# Designing a nanobody against a DUF4440 protein

The target is a DUF4440 domain-containing protein from Actinomycetota: MSAMQDPQADGETLYREFIGAVAAKDWNAVDAILAADFQSVHTDGARDKAKEMEMLKAEDLGQLSLTDFTSTRAGDTIVATHWLSVEETINGSRLSTKPAPRLTVWRQGAAGWQIIAIANLNPA

The starting binder is a nanobody: QVQLVESGGGLVQVGGSLRLSCVVSGSTFSYYLVGWYRQAPGKRREMVADIFAGDITDYAGSVKGRFTISRDNAKKTSYLQMNNVKPEDTGVYYCRLLKRGEYWGQGTQVTVSS

Structure prediction before any mutation:
Amino acid sequence: MSAMQDPQADGETLYREFIGAVAAKDWNAVDAILAADFQSVHTDGARDKAKEMEMLKAEDLGQLSLTDFTSTRAGDTIVATHWLSVEETINGSRLSTKPAPRLTVWRQGAAGWQIIAIANLNPA
Amino acid sequence: QVQLVESGGGLVQVGGSLRLSCVVSGSTFSYYLVGWYRQAPGKRREMVADIFAGDITDYAGSVKGRFTISRDNAKKTSYLQMNNVKPEDTGVYYCRLLKRGEYWGQGTQVTVSS
């Protein structure tokens, strides 16, 4: 099935694969998915790839809900937005499960699609 | 060669129950996202439920509280328990494995009779 037939499904599928890798604690896969020039922004500031990897490794994910995906594609770039609610803890402390919006930017390269940017609007 | 084989579809009355199974062969199983999708006549294929590693789940809003996805990693099998079915649940149900790309089964027909 061509990844180009439904731009909205493309962004959702890519994101579900990313979250799946995080849930599996497959850090080789996560490292391959995040681009070397990755950046993210969170309510507490910006992160590069090394910091994002550190924070992802500190998380323990539980049940989640991914809703309202919208994605667009322009050439080698997919921009996707959605809402995420997730049960998670960091160092044993449970974080908010309030749904929050995300923006994820994907770039297609020789090794496949990678994330180059995330905007995360979760409450702190 | 990854293969996914669905079974358990059929005719079910409104309010009834049905259990679908998806057996995966030719791949490791427990690390990967396995999901159930459905396509009704004249509609796009839509996500029904996904199950991630660690049995983390996500459900479409239209099936929450009625359907339950599960997996048995030793049998490389995913299950979709469909309870309190409605006419809008009619469609072909597909199993999907998300492993550096998508792998799909052939689909199994579920028909909810009123």
């Amino acid at each position: 099935m061509s990844a180009m037939q439904d731009p909205q499904a493309d962004g959702e599928t890519l994101y579900r694969e990313f979250i799946g890798a995080v849930a599996a604690k497959d850090w080789n896969a996560v490292d391959a998915i995040l681009a070397a020039d990755f950046q993210s922004v969170h309510t507490d500031g910006a992160r590069d790839k090394a910091k994002e990897m550190e924070m992802l490794k500190a998380e323990d994910l539980g049940q989640l809900s991914l809703t309202d995906f919208t994605s667009t594609r322009a050439g080698d770039t997919i921009v996707a937005t959605h809402w995420l609610s997730v049960e998670e803890t960091i160092n044993g402390s449970r974080l908010s499960t309030k749904p929050a919006p995300r923006l994820t930017v994907w770039r297609q390269g020789a090794a496949g699609w990678q994330i180059i940017a995330i905007a995360n609007l979760n409450p702190a | 060669q990854v293969q996914l084989v669905e079974s358990g579809g059929g005719l079910v009355q409104v309010g009834g129950s049905l259990r679908l199974s998806c057996v995966v062969s030719g791949s490791t199983f427990s690390y990967y996202l396995v999901g159930w999708y459905r396509q009704a006549p004249g509609k796009r294929r839509e996500m029904v439920a996904d199950i991630f590693a660690g049995d983390i789940t996500d459900y479409a809003g239209s099936v929450k509280g009625r359907f339950t996805i599960s997996r048995d990693n030793a049998k490389k099998t995913s299950y979709l328990q469909m309870n309190n079915v409605k006419p809008e649940d009619t469609g072909v149900y597909y199993c999907r494995l998300l492993k550096r790309g998508e792998y799909w089964g052939q689909g199994t027909q579920v028909t909810v009779s009123s």

The site spans a helix bearing target Thr13, Arg16, Glu17, Gly20 and Ala24, and a strand from target Leu61 to Leu66. In the binder's CDR2 loop, Asp50 and Asp58 form salt bridges with target Arg16, Phe52 touches both helix and strand, and Ile56 lies along the strand. CDR1 and CDR3 meet the helix.

Residues are the binder's unless marked as the target's, and numbering is sequential rather than by an antibody scheme. Every structure and outcome here is a computer prediction, not a laboratory measurement. Each trial alters the incumbent, the best design so far.

## Trial 1: Phe53, Arg99, Ala100

Q: What comes of phenylalanine in place of Ala53, arginine in place of Lys99 and alanine in place of Arg100?

A: Predicted affinity falls. Position 100 trades its backbone hydrogen bond to target Glu17 for one to target Ser2, while the larger Phe53 finds no partner beyond target Ala24.

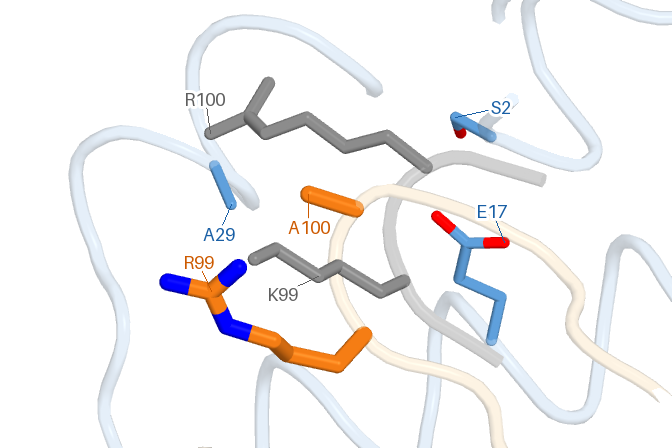
Ala100 and Arg99 near target Ser2 and Glu17, with old side chains gray, new ones orange and target residues blue. Each close-up shows one of several predicted models, with close polar atoms joined by dashes; the discussion ignores those that don't recur across predictions.

## Trial 2: Asp52, Lys100

Q: How about aspartate in place of Phe52 and lysine in place of Arg100?

A: Predicted affinity falls sharply, and the binder cannot be placed reliably. Phe52 covers target Ile19, Gly20 and Leu64, a nonpolar patch that probably suits a charged group badly.

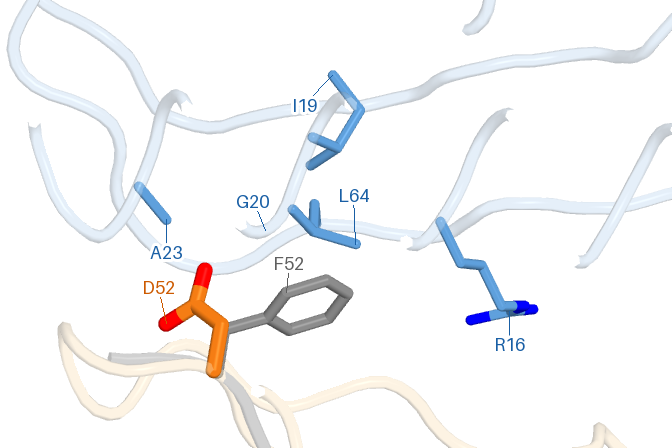
Asp52 laid onto the earlier pose, near target Ile19, Gly20 and Leu64.

## Trial 3: Thr31, Ile33

Q: What follows from threonine in place of Tyr31 and isoleucine in place of Leu33?

A: Predicted affinity rises, and this becomes the incumbent. Position 33 moves from target Arg16 to Gly20, where the lack of a side chain may allow close packing. Position 31 gives up only a glancing contact.

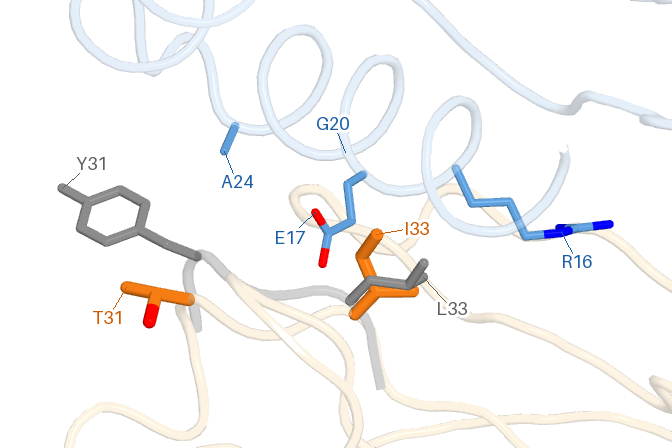
Ile33 and Thr31 near target Arg16, Gly20 and Ala24.

## Trial 4: Asn33, Arg99, Gly102

Q: What about asparagine in place of Ile33, arginine in place of Lys99 and glycine in place of Glu102?

A: This is a poorer predicted binder. Packing on target Gly20 and Thr13 goes, as does Arg100's bond to target Glu17. A backbone bond from Gly102 to target Met1 apparently cannot compensate.

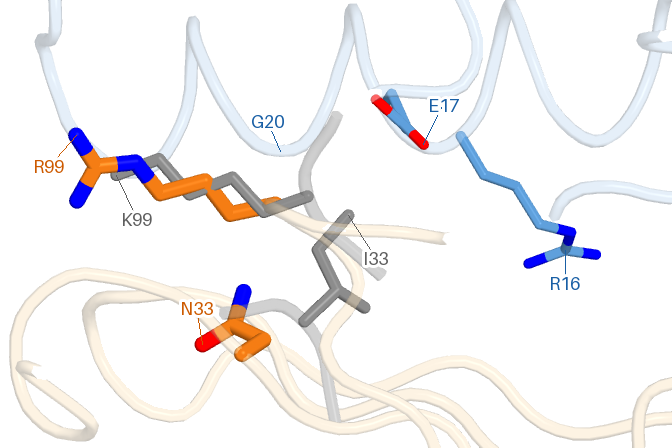
Asn33 and Arg99 near target Glu17 and Gly20.

## Trial 5: Phe53, Ala57, Lys101

Q: How do phenylalanine in place of Ala53, alanine in place of Thr57 and lysine in place of Gly101 fare?

A: Predicted affinity falls steeply. Phe53 adds contact with target Ala23, but Ala57 keeps only one of threonine's hydrogen bonds to the strand, and position 101 lets go of target Glu17.

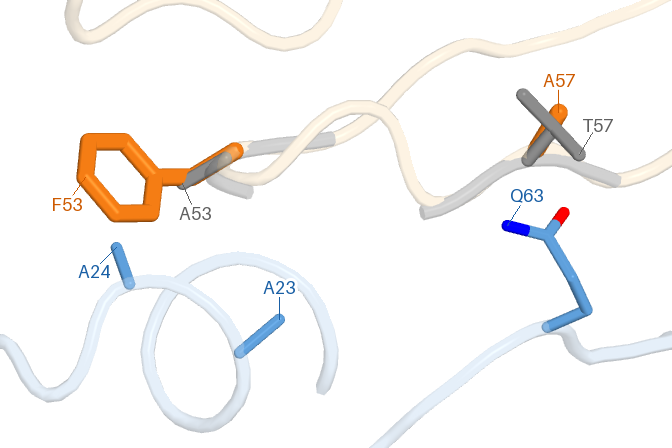
Ala57 and Phe53 near target Ala23, Ala24 and Gln63.

## Trial 6: Ile57, Phe58, Lys96

Q: What happens with isoleucine in place of Thr57, phenylalanine in place of Asp58 and lysine in place of Arg96?

A: The result is a much poorer predicted binder with no dependable pose. Phenylalanine cannot reproduce Asp58's salt bridge to target Arg16 or its hydrogen bond to the backbone of target Leu66, a plausible cause.

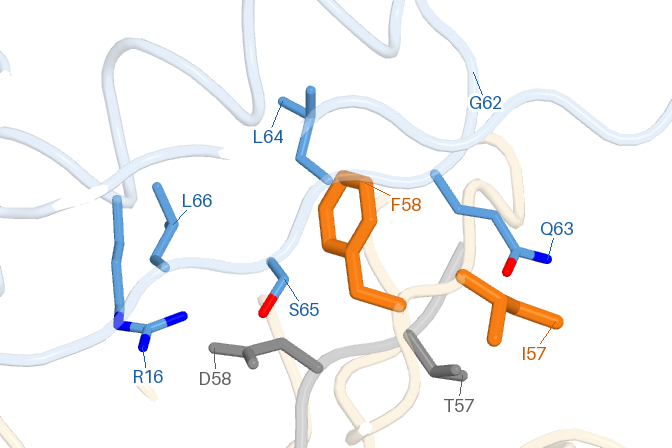
Phe58 and Ile57 near target Arg16, Gln63 and Leu66.

## Trial 7: Ile31, Lys32, Asn33

Q: And isoleucine in place of Thr31, lysine in place of Tyr32 and asparagine in place of Ile33?

A: Predicted affinity rises, and all three carry forward. In a shifted pose, Lys32 meets target Ala24, Arg96 forms a salt bridge with target Glu17, and Arg100 reaches target Ile33. Asn33, idle in trial 4, now hydrogen-bonds to the backbone of target Gly20, so its value seems to depend on its neighbours.

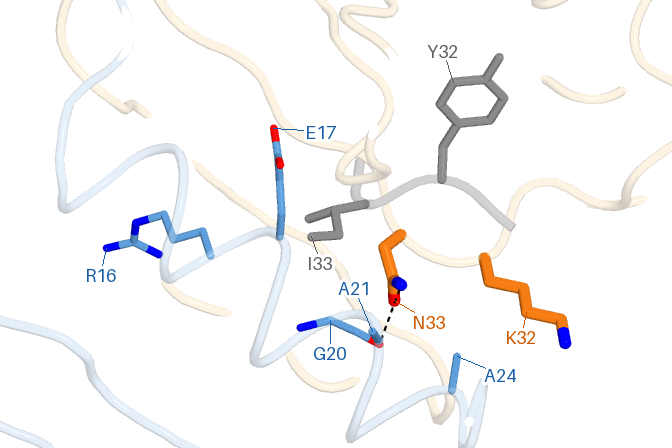
Asn33 and Lys32 near target Gly20 and Ala24.

## Trial 8: Ser55, Arg99, Gly102

Q: What comes of serine in place of Asp55, arginine in place of Lys99 and glycine in place of Glu102?

A: This is a better predicted binder and the new incumbent. Removing Glu102 probably relieves repulsion from target Glu17. Ser55 and Arg99 make little contact, but framework Tyr37 and Arg45 now rest against target Thr13 and Gln8, respectively.

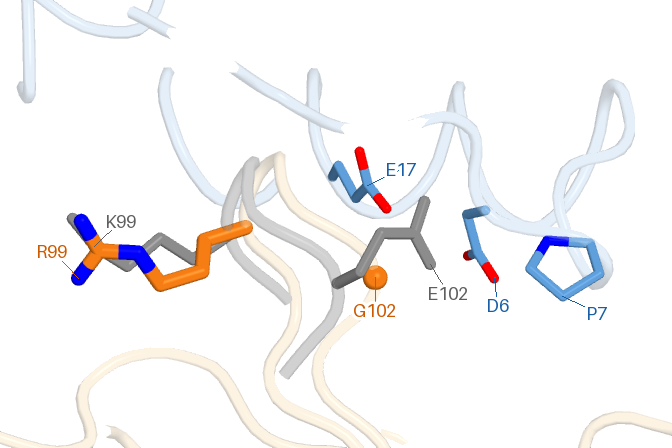
Gly102 and Arg99 near target Asp6 and Glu17.

## Trial 9: Asn52, Leu96, Lys99

Q: How about asparagine in place of Phe52, leucine in place of Arg96 and lysine in place of Arg99?

A: Predicted affinity falls. The smaller Asn52 misses target Ile19, and neutral Leu96 cannot pair with target Glu17. The pose moves, taking Asn33 off target Gly20.

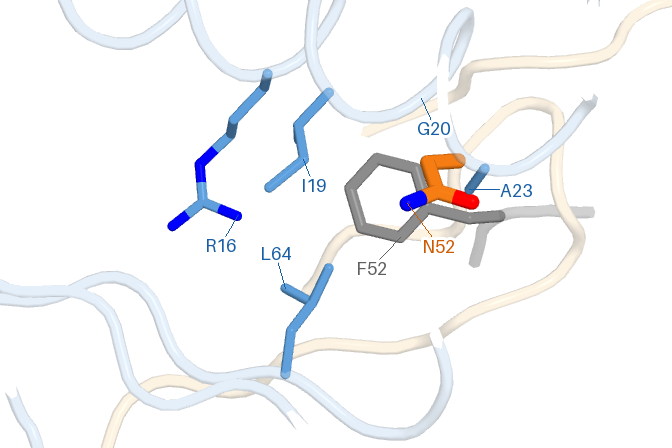
Asn52 near target Ile19 and Gly20.

## Trial 10: Glu50, Phe96, Asn100

Q: What follows from glutamate in place of Asp50, phenylalanine in place of Arg96 and asparagine in place of Arg100?

A: Predicted affinity falls a long way. Glu50 keeps the salt bridge, which points to the missing arginines. Position 96 releases target Thr13 and Glu17, while position 100 releases target Ile33 and the backbone of target Ala111 and Trp113.

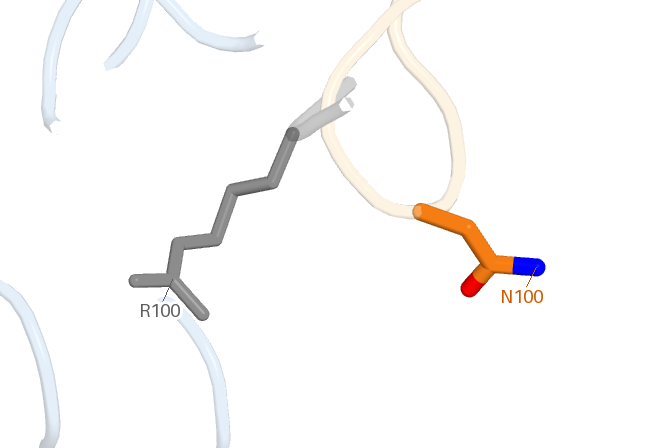
Asn100, with the old binder laid onto the new pose.

## Trial 11: Asn57, Trp98, Pro100

Q: What about asparagine in place of Thr57, tryptophan in place of Leu98 and proline in place of Arg100?

A: They make a far poorer predicted binder. Trp98 gains packing on target Glu17 and Gly20 but may displace Asn33, which loses its hold there. Proline, unable to donate hydrogen bonds, keeps none of Arg100's contacts.

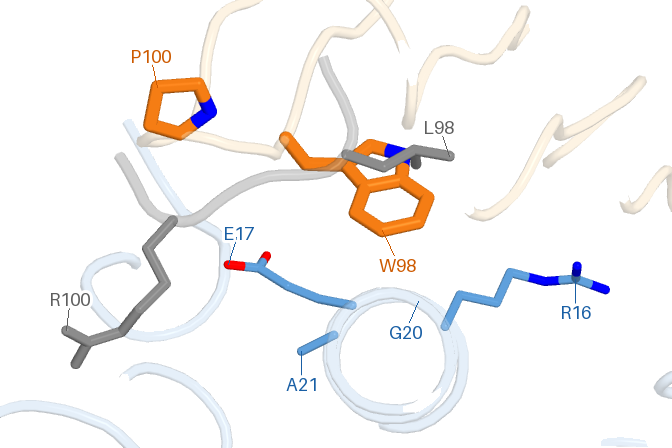
Pro100 and Trp98 with target Glu17 and Gly20, the old binder laid onto the new pose.

## Trial 12: Tyr58, Tyr96

Q: How do tyrosines in place of Asp58 and Arg96 fare?

A: Predicted affinity falls sharply, leaving the pose uncertain. Neutral rings cannot replace the salt bridges to target Arg16 and Glu17, which likely help orient the binder.

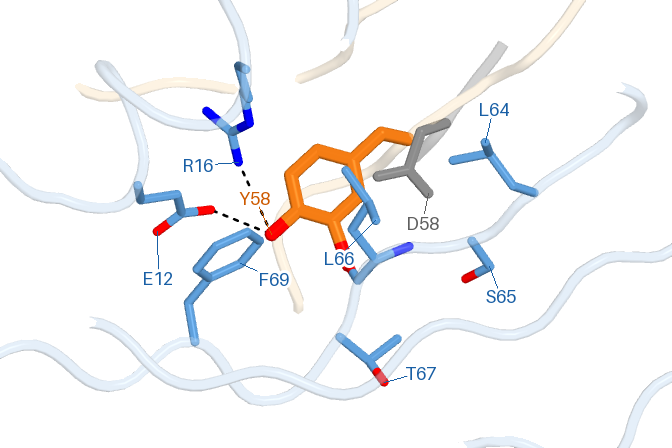
Tyr58 near target Arg16, Ser65 and Leu66.

## Trial 13: Val56, Asn58, Leu100

Q: What happens with valine in place of Ile56, asparagine in place of Asp58 and leucine in place of Arg100?

A: This is a much poorer predicted binder, with no settled placement. Asparagine has aspartate's shape without its charge, suggesting that charge matters at 58, although the other substitutions also alter contact residues.

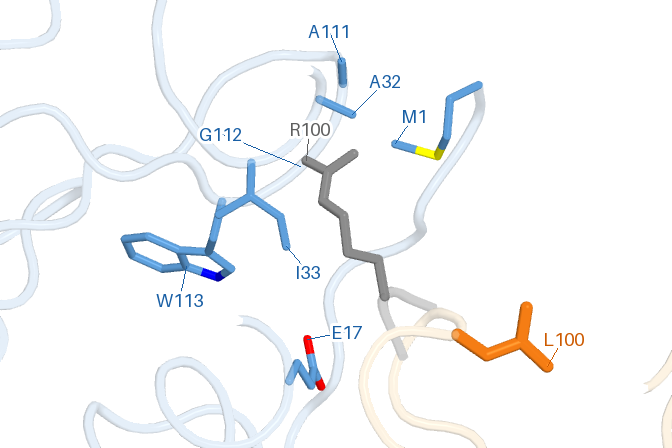
Leu100 laid onto the earlier pose, near target Ile33, Ala111 and Trp113.

## Trial 14: Val56, Phe58, Met98

Q: And valine in place of Ile56, phenylalanine in place of Asp58 and methionine in place of Leu98?

A: Predicted affinity falls heavily, and no trustworthy complex emerges. Leu98 only grazes the target, so losing Asp58 and shortening Ile56 are the likelier causes.

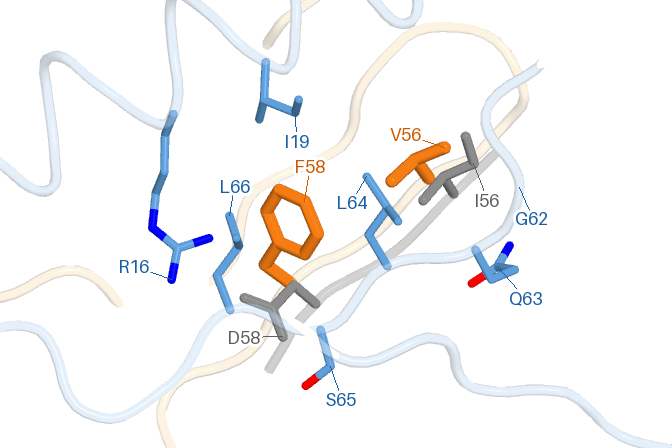
Phe58 and Val56 near target Arg16, Gln63 and Leu64.

## Trial 15: Thr56, Ser57, Lys100

Q: What comes of threonine in place of Ile56, serine in place of Thr57 and lysine in place of Arg100?

A: Predicted affinity falls greatly despite the modest chemistry. Thr56 loses target Leu61 and Leu64, and Ser57 loses the backbone bond to target Gln63. Lys100 keeps arginine's charge but not its hydrogen bonds.

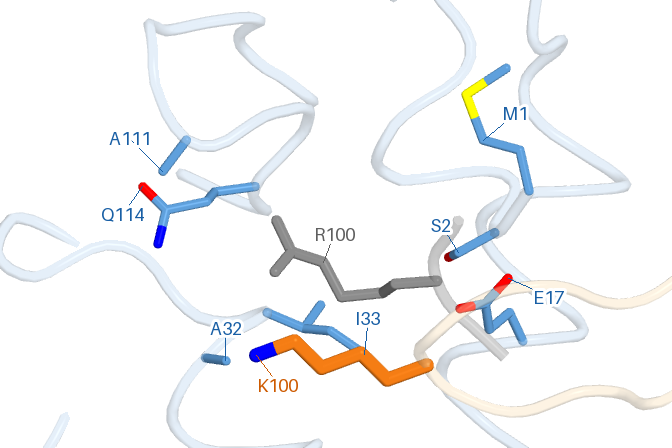
Lys100 near target Glu17, Ala32 and Ile33.

## Trial 16: Tyr50, Glu56, Lys100

Q: How about tyrosine in place of Asp50, glutamate in place of Ile56 and lysine in place of Arg100?

A: The variant is a far poorer predicted binder whose position is unresolved. It removes an acidic partner of target Arg16 and puts charge where isoleucine meets two target leucines, both probably costly.

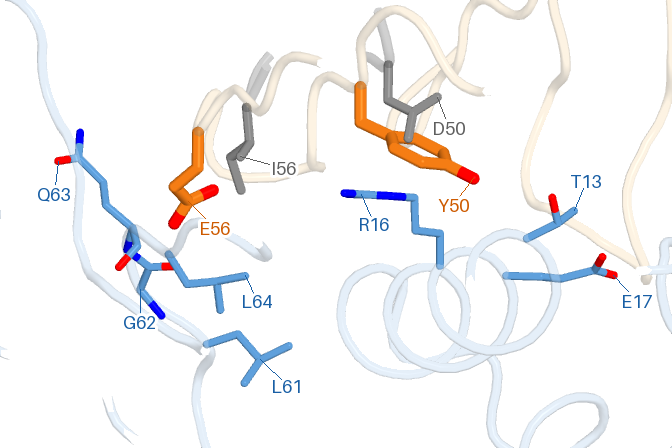
Glu56 and Tyr50 near target Arg16, Leu61 and Leu64.

## Trial 17: Arg32, Ser50

Q: What follows from arginine in place of Lys32 and serine in place of Asp50?

A: Predicted affinity falls. Arg32 settles against target Ala24, but Ser50 offers target Arg16 only a hydrogen bond, presumably worth less than the salt bridge. Arg96 also loses some contact with the helix.

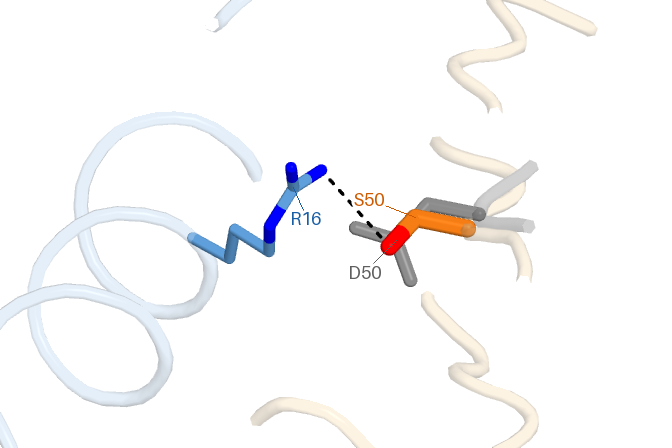
Ser50 beside target Arg16.

## Trial 18: Tyr57, Asn58, Glu100

Q: What about tyrosine in place of Thr57, asparagine in place of Asp58 and glutamate in place of Arg100?

A: Predicted affinity falls steeply, with no reliable pose. Neutralizing position 58 and reversing the charge at 100 may undo two anchors at once.

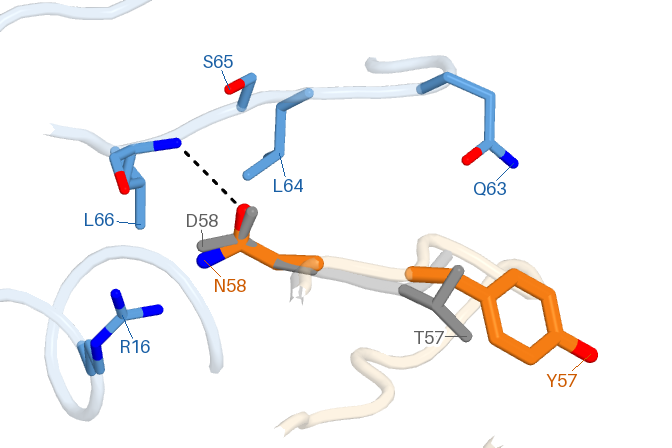
Asn58 and Tyr57 near target Arg16, Gln63 and Leu66.

## What this target wants

The best design comes from trial 8: QVQLVESGGGLVQVGGSLRLSCVVSGSTFSIKNVGWYRQAPGKRREMVADIFAGSITDYAGSVKGRFTISRDNAKKTSYLQMNNVKPEDTGVYYCRLLRRGGYWGQGTQVTVSS

It carries Ile31, Lys32, Asn33, Ser55, Arg99 and Gly102, and is a far better predicted binder than the start, with a confidently modelled interface.

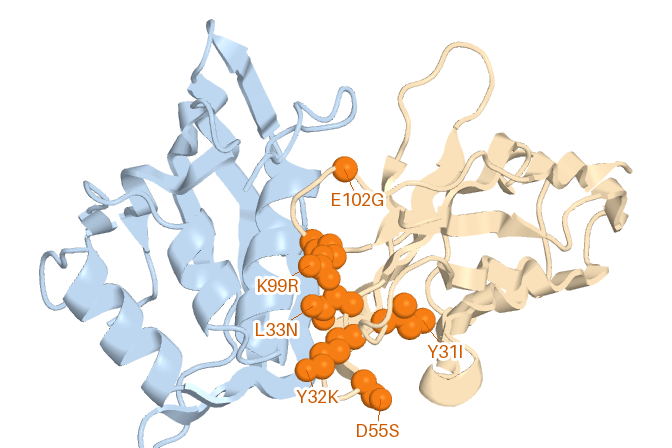
The final complex, target pale blue and binder pale orange, with side chains that differ from the start as orange spheres.

Every trial combines substitutions, so individual roles are inferred. The predictions favor acids at 50 and 58 around target Arg16, and every variant lacking Asp58 loses a reliable pose. They also favor nonpolar packing, with Phe52 over target Ile19 and Gly20 and Ile56 along the strand, where Thr57 adds a backbone hydrogen bond.

In CDR3, they favor Arg96 opposite target Glu17, Arg100 reaching the backbone of target Ala111 and Trp113, and glycine over an acid at 102 in the shifted pose. In CDR1, Asn33 suits the backbone of target Gly20 when accompanied by Ile31 and Lys32.

The predictions disfavor polar side chains at 52 or 56 and any loss of the salt bridges, and added aromatic packing at 53 or 98 does not make up for hydrogen bonds lost alongside it. Their preferences also depend on context, since all three substitutions of the unsuccessful trial 4 appear in the best design.